The target is an ArsR family transcriptional regulator from unclassified Candidatus Bathyarchaeota.

Target sequence: MNPMNDRLIPITIIETLQRSGALEFDSLYKAVSKFHGELDERLFEDYIMDLEIRGLIRVYNMARGKRRVELVK

Starting nanobody binder: EVQLVESGGGLVQAGGSLRLSCAASGFTVINYNMGWYRQAPGKQRVVVASIESDGIISYANSVKGRFTISRDNAKNTVYLQMNSLKPEDTAVYYCARFVWTVGSLETSWGQGTQVTVSS

Computed backbone of the complex, before any changes:
Amino acid sequence: MNPMNDRLIPITIIETLQRSGALEFDSLYKAVSKFHGELDERLFEDYIMDLEIRGLIRVYNMARGKRRVELVK
Amino acid sequence: EVQLVESGGGLVQAGGSLRLSCAASGFTVINYNMGWYRQAPGKQRVVVASIESDGIISYANSVKGRFTISRDNAKNTVYLQMNSLKPEDTAVYYCARFVWTVGSLETSWGQGTQVTVSS
């Protein structure tokens, strides 16, 4: 399993959002997984949560259980 | 002015090795998070290795065990030792400096150096 200390995943998350703008959570997950092989979705969630706690991204709950992820300005 | 100049690329047979160098100027490499990206033809540039200012090193799964990032403070230089090269490693390799700011990751990179791995 990938531990939380893979520093490339946060870099790729931020760069994907910089390039694409805000994305739906599943779309972001698929985009990041493309470059880093099979990435456990729960582990990806932990990276997202850490970035949000650090104030780098914001996650919004949307209708039908969807989430949207964007950079903090 | 921040400058990053990559060198050491070339043509190599599968299974071979190359060592890339990144000479930095305008800042001190050990004080920054540094890394290597690669961009294969028709694909997006993707980070494959990083060495952070605190010395923590990370690798993409596709290169783990084959590539080694390092730095030399006296020469203000970052290296990427690439062993057991495969045709899928063919790409332009870029050295990068990362700066985490509020709401942003600012990345500077050089002109790149071509690595071509023939089968």

All structures and binding outcomes here are inferred from computer predictions, not measured.

## Round 1

If the binder carries S58P, W100M and L105V, is it predicted to bind more strongly? No, predicted binding weakens, so the starting design stays.

Binder S58 hydrogen-bonds to the backbone of target R7, while W100 and L105 in the CDR3 loop together cover target P10, I11, I14, E15 and L56. The variant cannot be placed reliably. Proline lacks serine's hydroxyl, and the smaller CDR3 side chains may cover this mostly hydrophobic patch poorly.

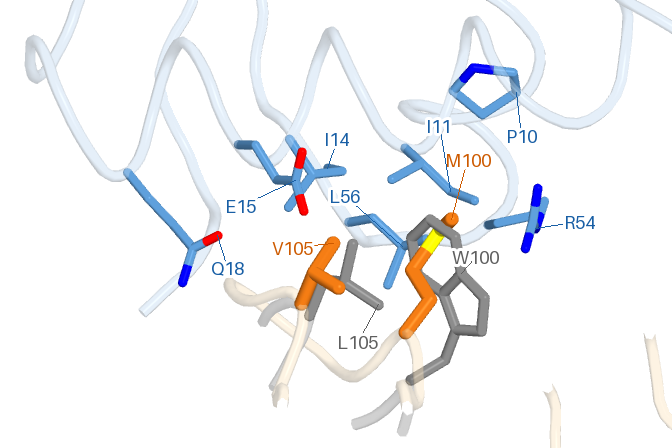
W100M and L105V near target P10, I11, I14 and L56, with old side chains gray, new ones orange and target residues blue. In every panel, a dashed line is a polar contact in that particular model; the text follows the consensus of the predictions, so the two can differ.

## Round 2

True or false: D54Y with T107N weakens predicted binding? True, the variant is expected to bind more weakly and is dropped.

Binder D54 in CDR2 only grazes target R7, as T107 in CDR3 does target E15. Removing a negative charge near arginine may hurt, but the new contacts are too uncertain to tell.

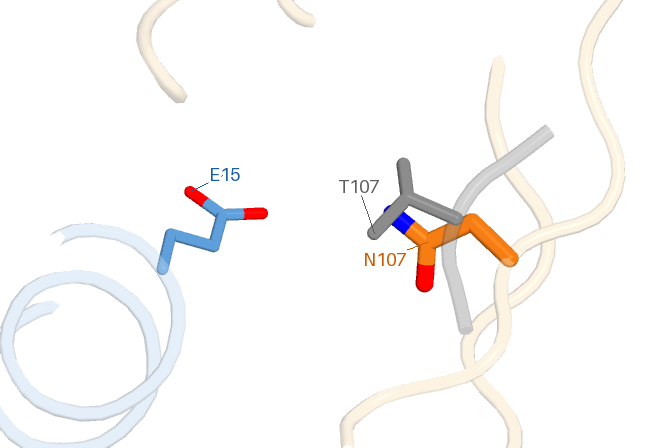
T107N beside target E15.

## Round 3

What is the net effect of W100V, S104Y and L105R? A predicted loss in binding, so none is kept.

Binder S104 only brushes target Q18 and L56, but W100 and L105 both rest on target I11 and I14. No dependable complex emerges, plausibly because valine removes a broad ring and arginine brings charge to a nonpolar surface.

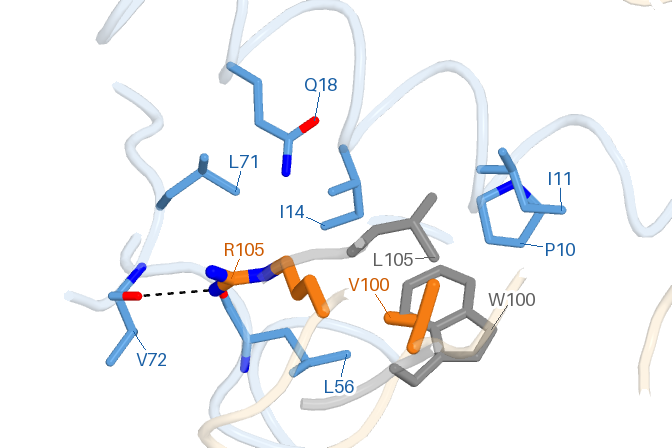
L105R and W100V near target I11, I14, Q18 and L56.

## Round 4

How does the variant with Y59W and G103I stack up against the best design so far? It falls behind in predicted binding and is set aside.

Binder Y59 in CDR2 lightly touches target D6 and L8, and G103 in CDR3 skims target L56, L71 and V72. Larger residues might crowd these edges, though the variant's placement is unresolved.

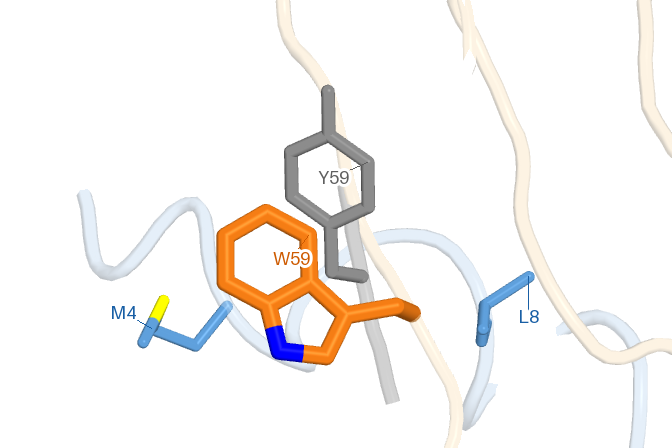
Y59W near target M4 and L8.

## Round 5

Would you expect S58M and T107V to help the binder engage the target? No, they are predicted to hinder it, and both are discarded.

Binder S58 nestles against target R7 and L8, whereas T107 hardly reaches target E15. The new arrangement is uncertain, but methionine cannot reproduce serine's hydrogen bond to the target backbone, a possible cost.

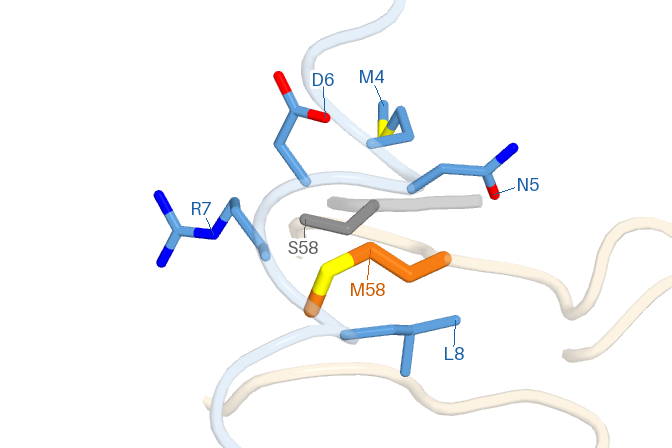
S58M beside target residues M4 through L8.

## Round 6

If the binder carries I56D, Y59F and G103W, does modelled binding get stronger? No, it weakens instead, and the starting design remains.

Binder I56 in CDR2 lies against target R7, while Y59 and G103 make only glancing contacts. With no trustworthy fit for the variant, lost nonpolar packing at 56 and excess bulk at 103 are both possible causes.

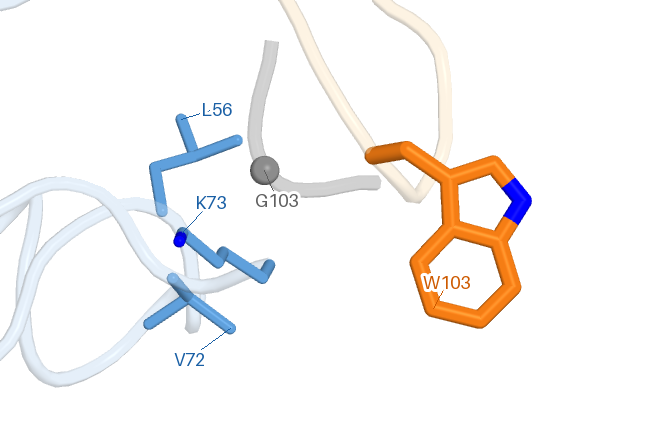
G103W near target L56, V72 and K73, with the variant overlaid on the earlier design's pose.

## Round 7

True or false: E52V, G103Y and S104Y make for a weaker predicted binder? True, expected binding declines, so they are not kept.

Binder E52 in CDR2 forms a salt bridge with target R7, which valine cannot make. Two tyrosines may also crowd a stretch of CDR3 that previously just skimmed the target, although the variant's contacts cannot be established.

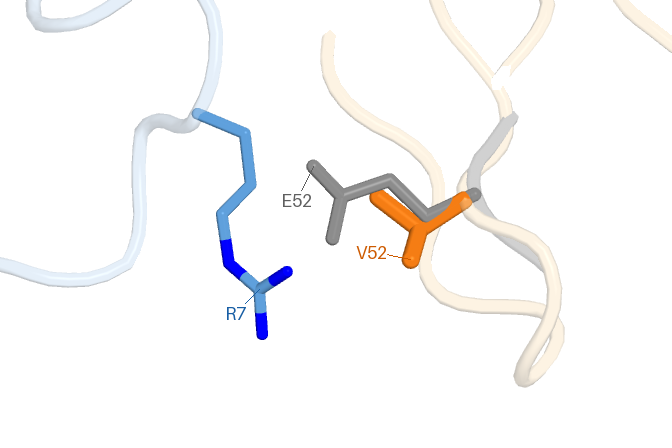
E52V beside target R7, with the variant overlaid on the earlier design's pose.

## Round 8

What is the net effect of I56V, T101E and L105I? A large predicted gain in binding, making this the best design so far.

Binder V56 still lies against target R7, and E101, like threonine, only grazes target L56. Binder I105 keeps the packing against target I11 and I14 and the backbone hydrogen bond to Q18, but no longer packs against E15.

Elsewhere, binder D54 gains a salt bridge with target R7, binder Q44 a hydrogen bond to target R19, and binder V102 contact with target V72, while binder W100 eases off target I14. The added contacts may explain the gain, but no single substitution can be credited.

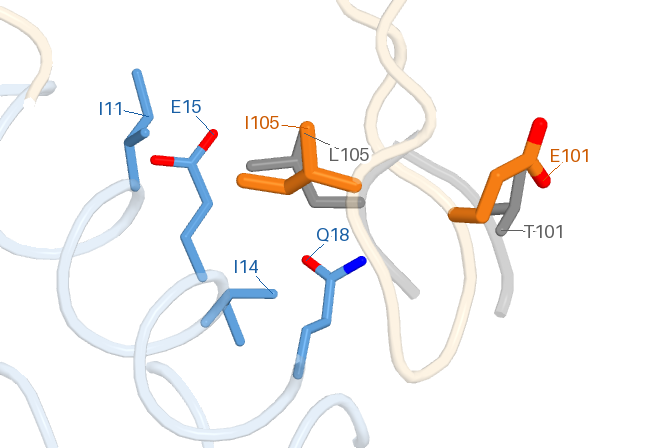
L105I and T101E, shown with target I11, I14, E15 and Q18.

## Round 9

How does the variant with V102I, G103A and T107V compare with the best design so far? It is far behind in predicted binding and is dropped.

Binder V102 rests on target V72, with G103 lightly touching the same area and T107 brushing target E15. The variant has no convincing placement. Even small additions at 102 and 103 may disturb the loop.

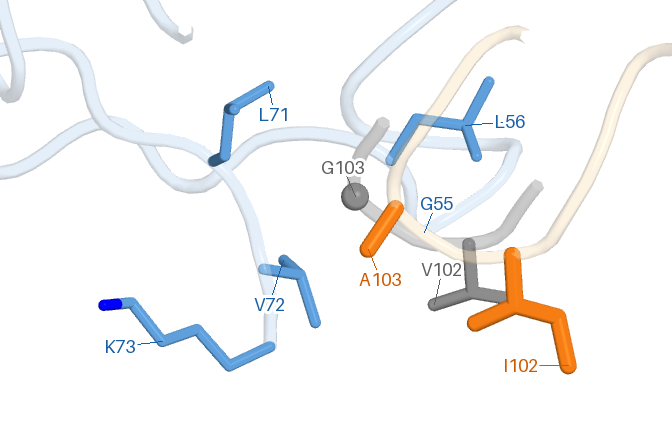
G103A and V102I near target G55, L56, L71 and V72.

## Round 10

Would you expect V56W, Y59I and G103V to help engagement? No, they are predicted to hinder it greatly, and none carries forward.

Binder W56 reaches target N5 as well as R7, and I59 retains only a faint touch on target L8. Binder V103 now presses on target V72, while binder V102 loses that contact. New contacts need not help, and this exchange may reflect a distorted loop.

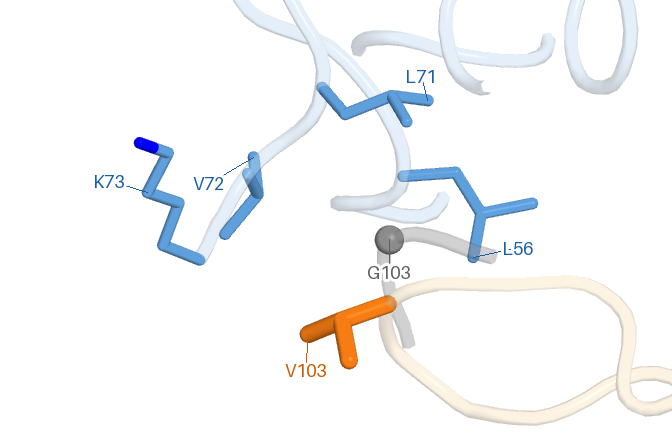
G103V near target L56, L71, V72 and K73.

## Round 11

If the binder carries I57A, V102P and T107Y, is binding expected to strengthen? Yes, it is predicted to be stronger, and all three join the best design so far.

Binder Y107 hydrogen-bonds to target E15, which the shorter threonine scarcely reached. Binder P102 only skims target G55, L56 and V72, and position 57 has no steady contact before or after. The new bond may outweigh the loss of binder I105's backbone bond to target Q18, though proline could also help by stiffening the loop.

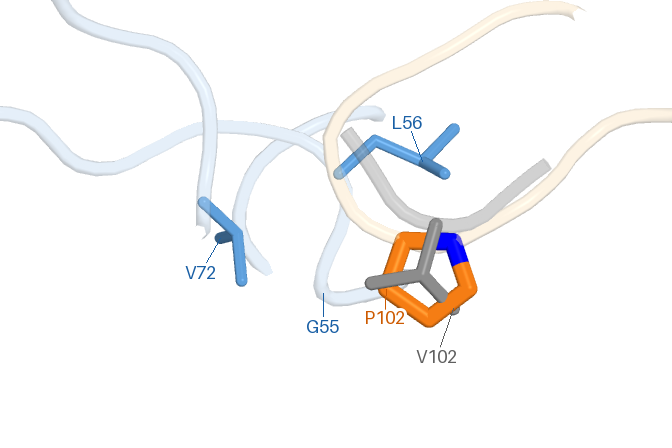
V102P near target G55, L56 and V72.

## Round 12

True or false: N33D, W100L and P102E weaken modelled binding? True, it becomes far weaker, so they are discarded.

Binder N33 in CDR1 has no lasting target contact and P102 has little, but W100 spans target P10, I11 and L56. The new interface is unresolved. Leucine may be too small for that patch, and the two added acids could also contribute.

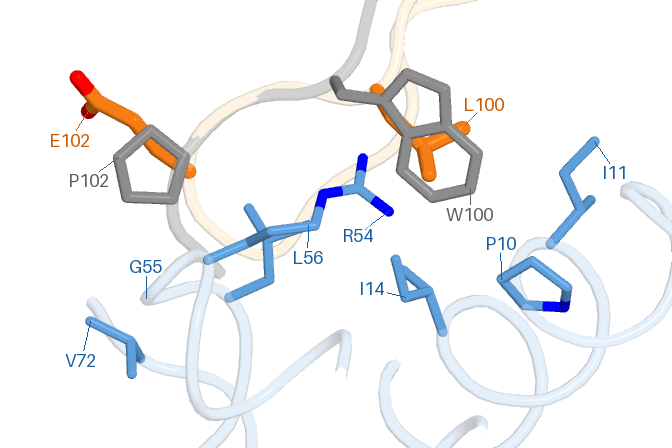
W100L and P102E near target P10, I11, L56 and V72.

## Round 13

What is the net effect of S50D and W100P? A large predicted loss in binding, and neither is retained.

Binder S50 in CDR2 sits at the fringe of target R7, L8 and I11, where aspartate would bring charge near two hydrophobic residues. Proline removes binder W100's aromatic surface and restricts the backbone. Either could explain why no reliable complex is found.

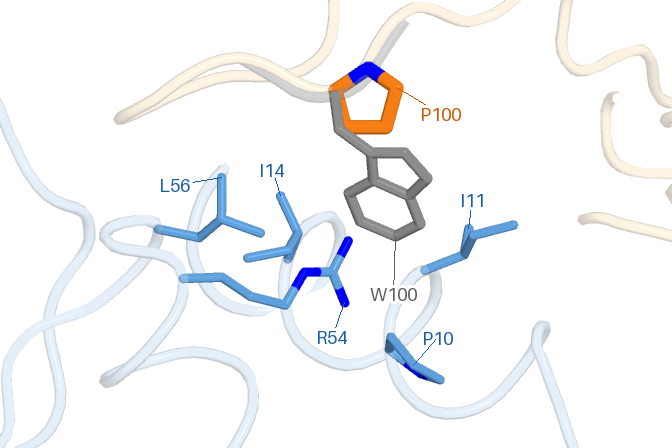
W100P near target P10, I11, I14 and L56, with the variant overlaid on the earlier design's pose.

## Round 14

How does the variant with E101I, G103I and Y107Q stack up against the best design so far? It trails far behind in predicted binding and is set aside.

Binder E101 makes little contact, but G103 by now shares a backbone-to-backbone hydrogen bond with target L56, and binder Y107 bonds to target E15. A branched residue at 103 and a shorter one at 107 may disrupt both bonds, though the resulting geometry is uncertain.

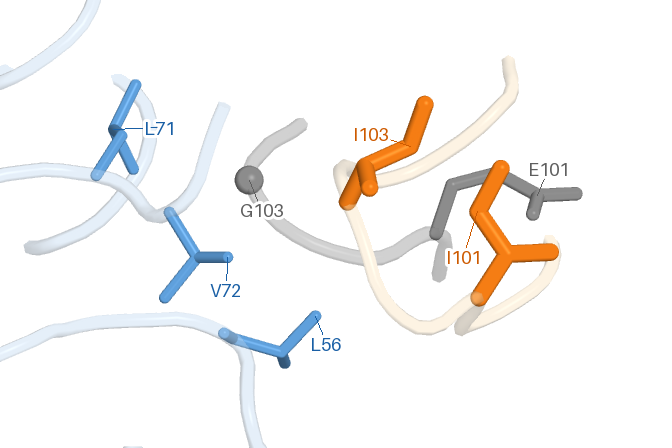
G103I and E101I near target L56, L71 and V72.

## Round 15

Would you expect Y59F and S104N to help the binder engage the target? Yes, they are predicted to help, and both enter the best design so far.

Binder F59 grazes target L8 as tyrosine did, and N104 gives up serine's faint contacts with target I14 and Q18. Binder V47, W100 and P102 gain packing against target I11, I14 and G55, respectively, while binder I105 comes off target I11. The substituted residues' own contacts do not explain the gain, which may be indirect.

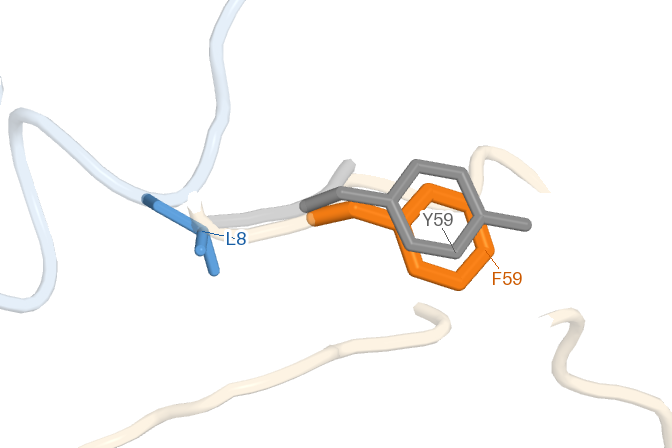
Y59F beside target L8.

## Round 16

If the binder carries W100L and I105L, does predicted binding get stronger? No, it weakens sharply, so both are dropped.

Binder W100 covers target P10, I11, I14 and L56, whereas L100 holds only I14. Binder L105 adds target Q18 and L71 to its I14 contact, but binder V47 and Y107 lose their packing against target I11 and Q18, respectively. Leucine apparently cannot replace tryptophan's broad ring.

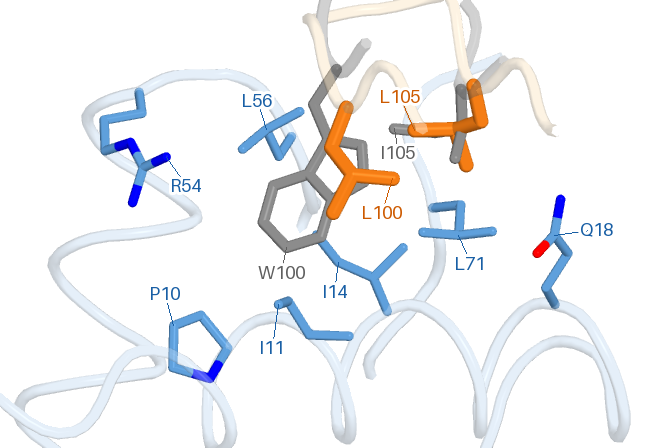
W100L and I105L near target P10, I11, I14, Q18, L56 and L71.

## Round 17

True or false: F59Y, I105L and Y107T lower predicted binding? True, it falls steeply, and none is kept.

All three restore starting residues. Binder F59 hardly meets target L8 and I105 rests on target I14, while Y107 bonds to target E15 and lies against E15 and Q18. The variant cannot be positioned with confidence, but losing that tyrosine is a plausible cause.

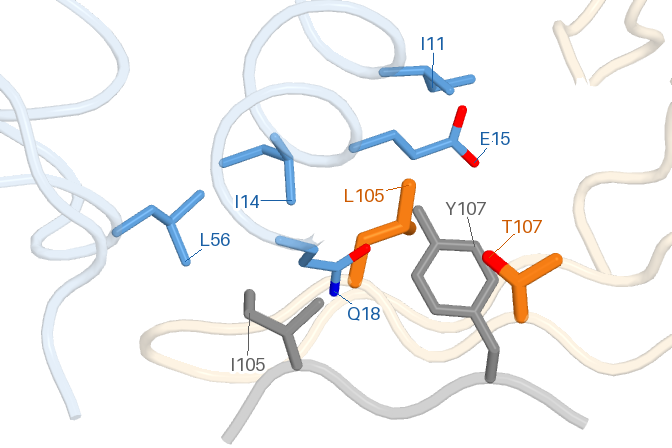
I105L and Y107T near target I14, E15 and Q18.

## Round 18

What is the net effect of V99I and Y107T? A large predicted loss in binding, so neither carries forward.

Binder position 99 has no steady target contact with either side chain, and T107 loses tyrosine's hold on target E15 and Q18. Binder I105 gains target L56, but framework residues Q44 and V47 stop packing against target R19 and F35, respectively. Y107T seems the likelier cause, although V99I could alter the loop.

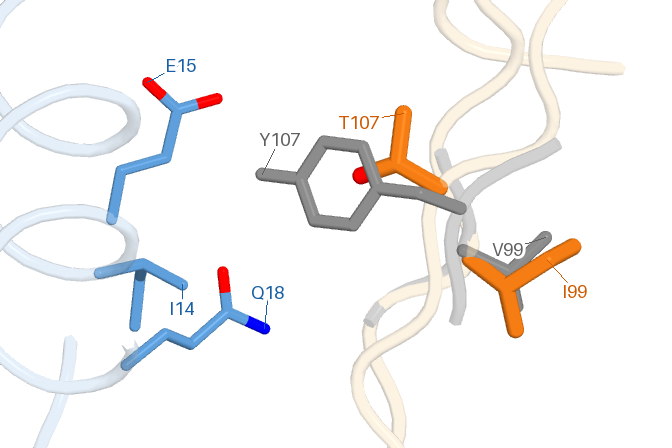
Y107T and V99I, shown with target I14, E15 and Q18.

## What the predictions favor

The best design overall comes from round 15: EVQLVESGGGLVQAGGSLRLSCAASGFTVINYNMGWYRQAPGKQRVVVASIESDGVASFANSVKGRFTISRDNAKNTVYLQMNSLKPEDTAVYYCARFVWEPGNIEYSWGQGTQVTVSS

It carries I56V, I57A, Y59F, T101E, V102P, S104N, L105I and T107Y. Its interface is confidently modelled, and it is predicted to bind far better than the starting design.

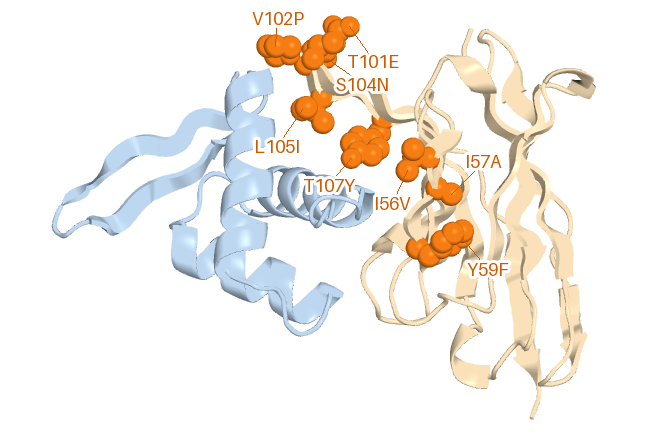
The final complex, with the target pale blue, the binder pale orange and side chains that differ from the start as orange spheres.

The predictions favor broad hydrophobic cover of target P10, I11, I14 and L56, supplied by binder W100 with F98 and I105 alongside. At target E15, they favor tyrosines that both pack and hydrogen-bond, as binder Y37 and Y107 do. Target R7 is met by acids at binder positions 52 and 54, a compact nonpolar residue at 56 and a hydrogen-bonding serine at 58. The binder's framework completes the interface, with V46 and V47 together covering target L8, I11 and F35, Q44 against target R19, and N61 bonded to the backbone of target H36.

The predictions argue most consistently against replacing binder W100, adding a side chain at G103, or giving up Y107. Every variant that does so fares worse, although each also carries other substitutions, so these preferences are inferred from a recurring pattern.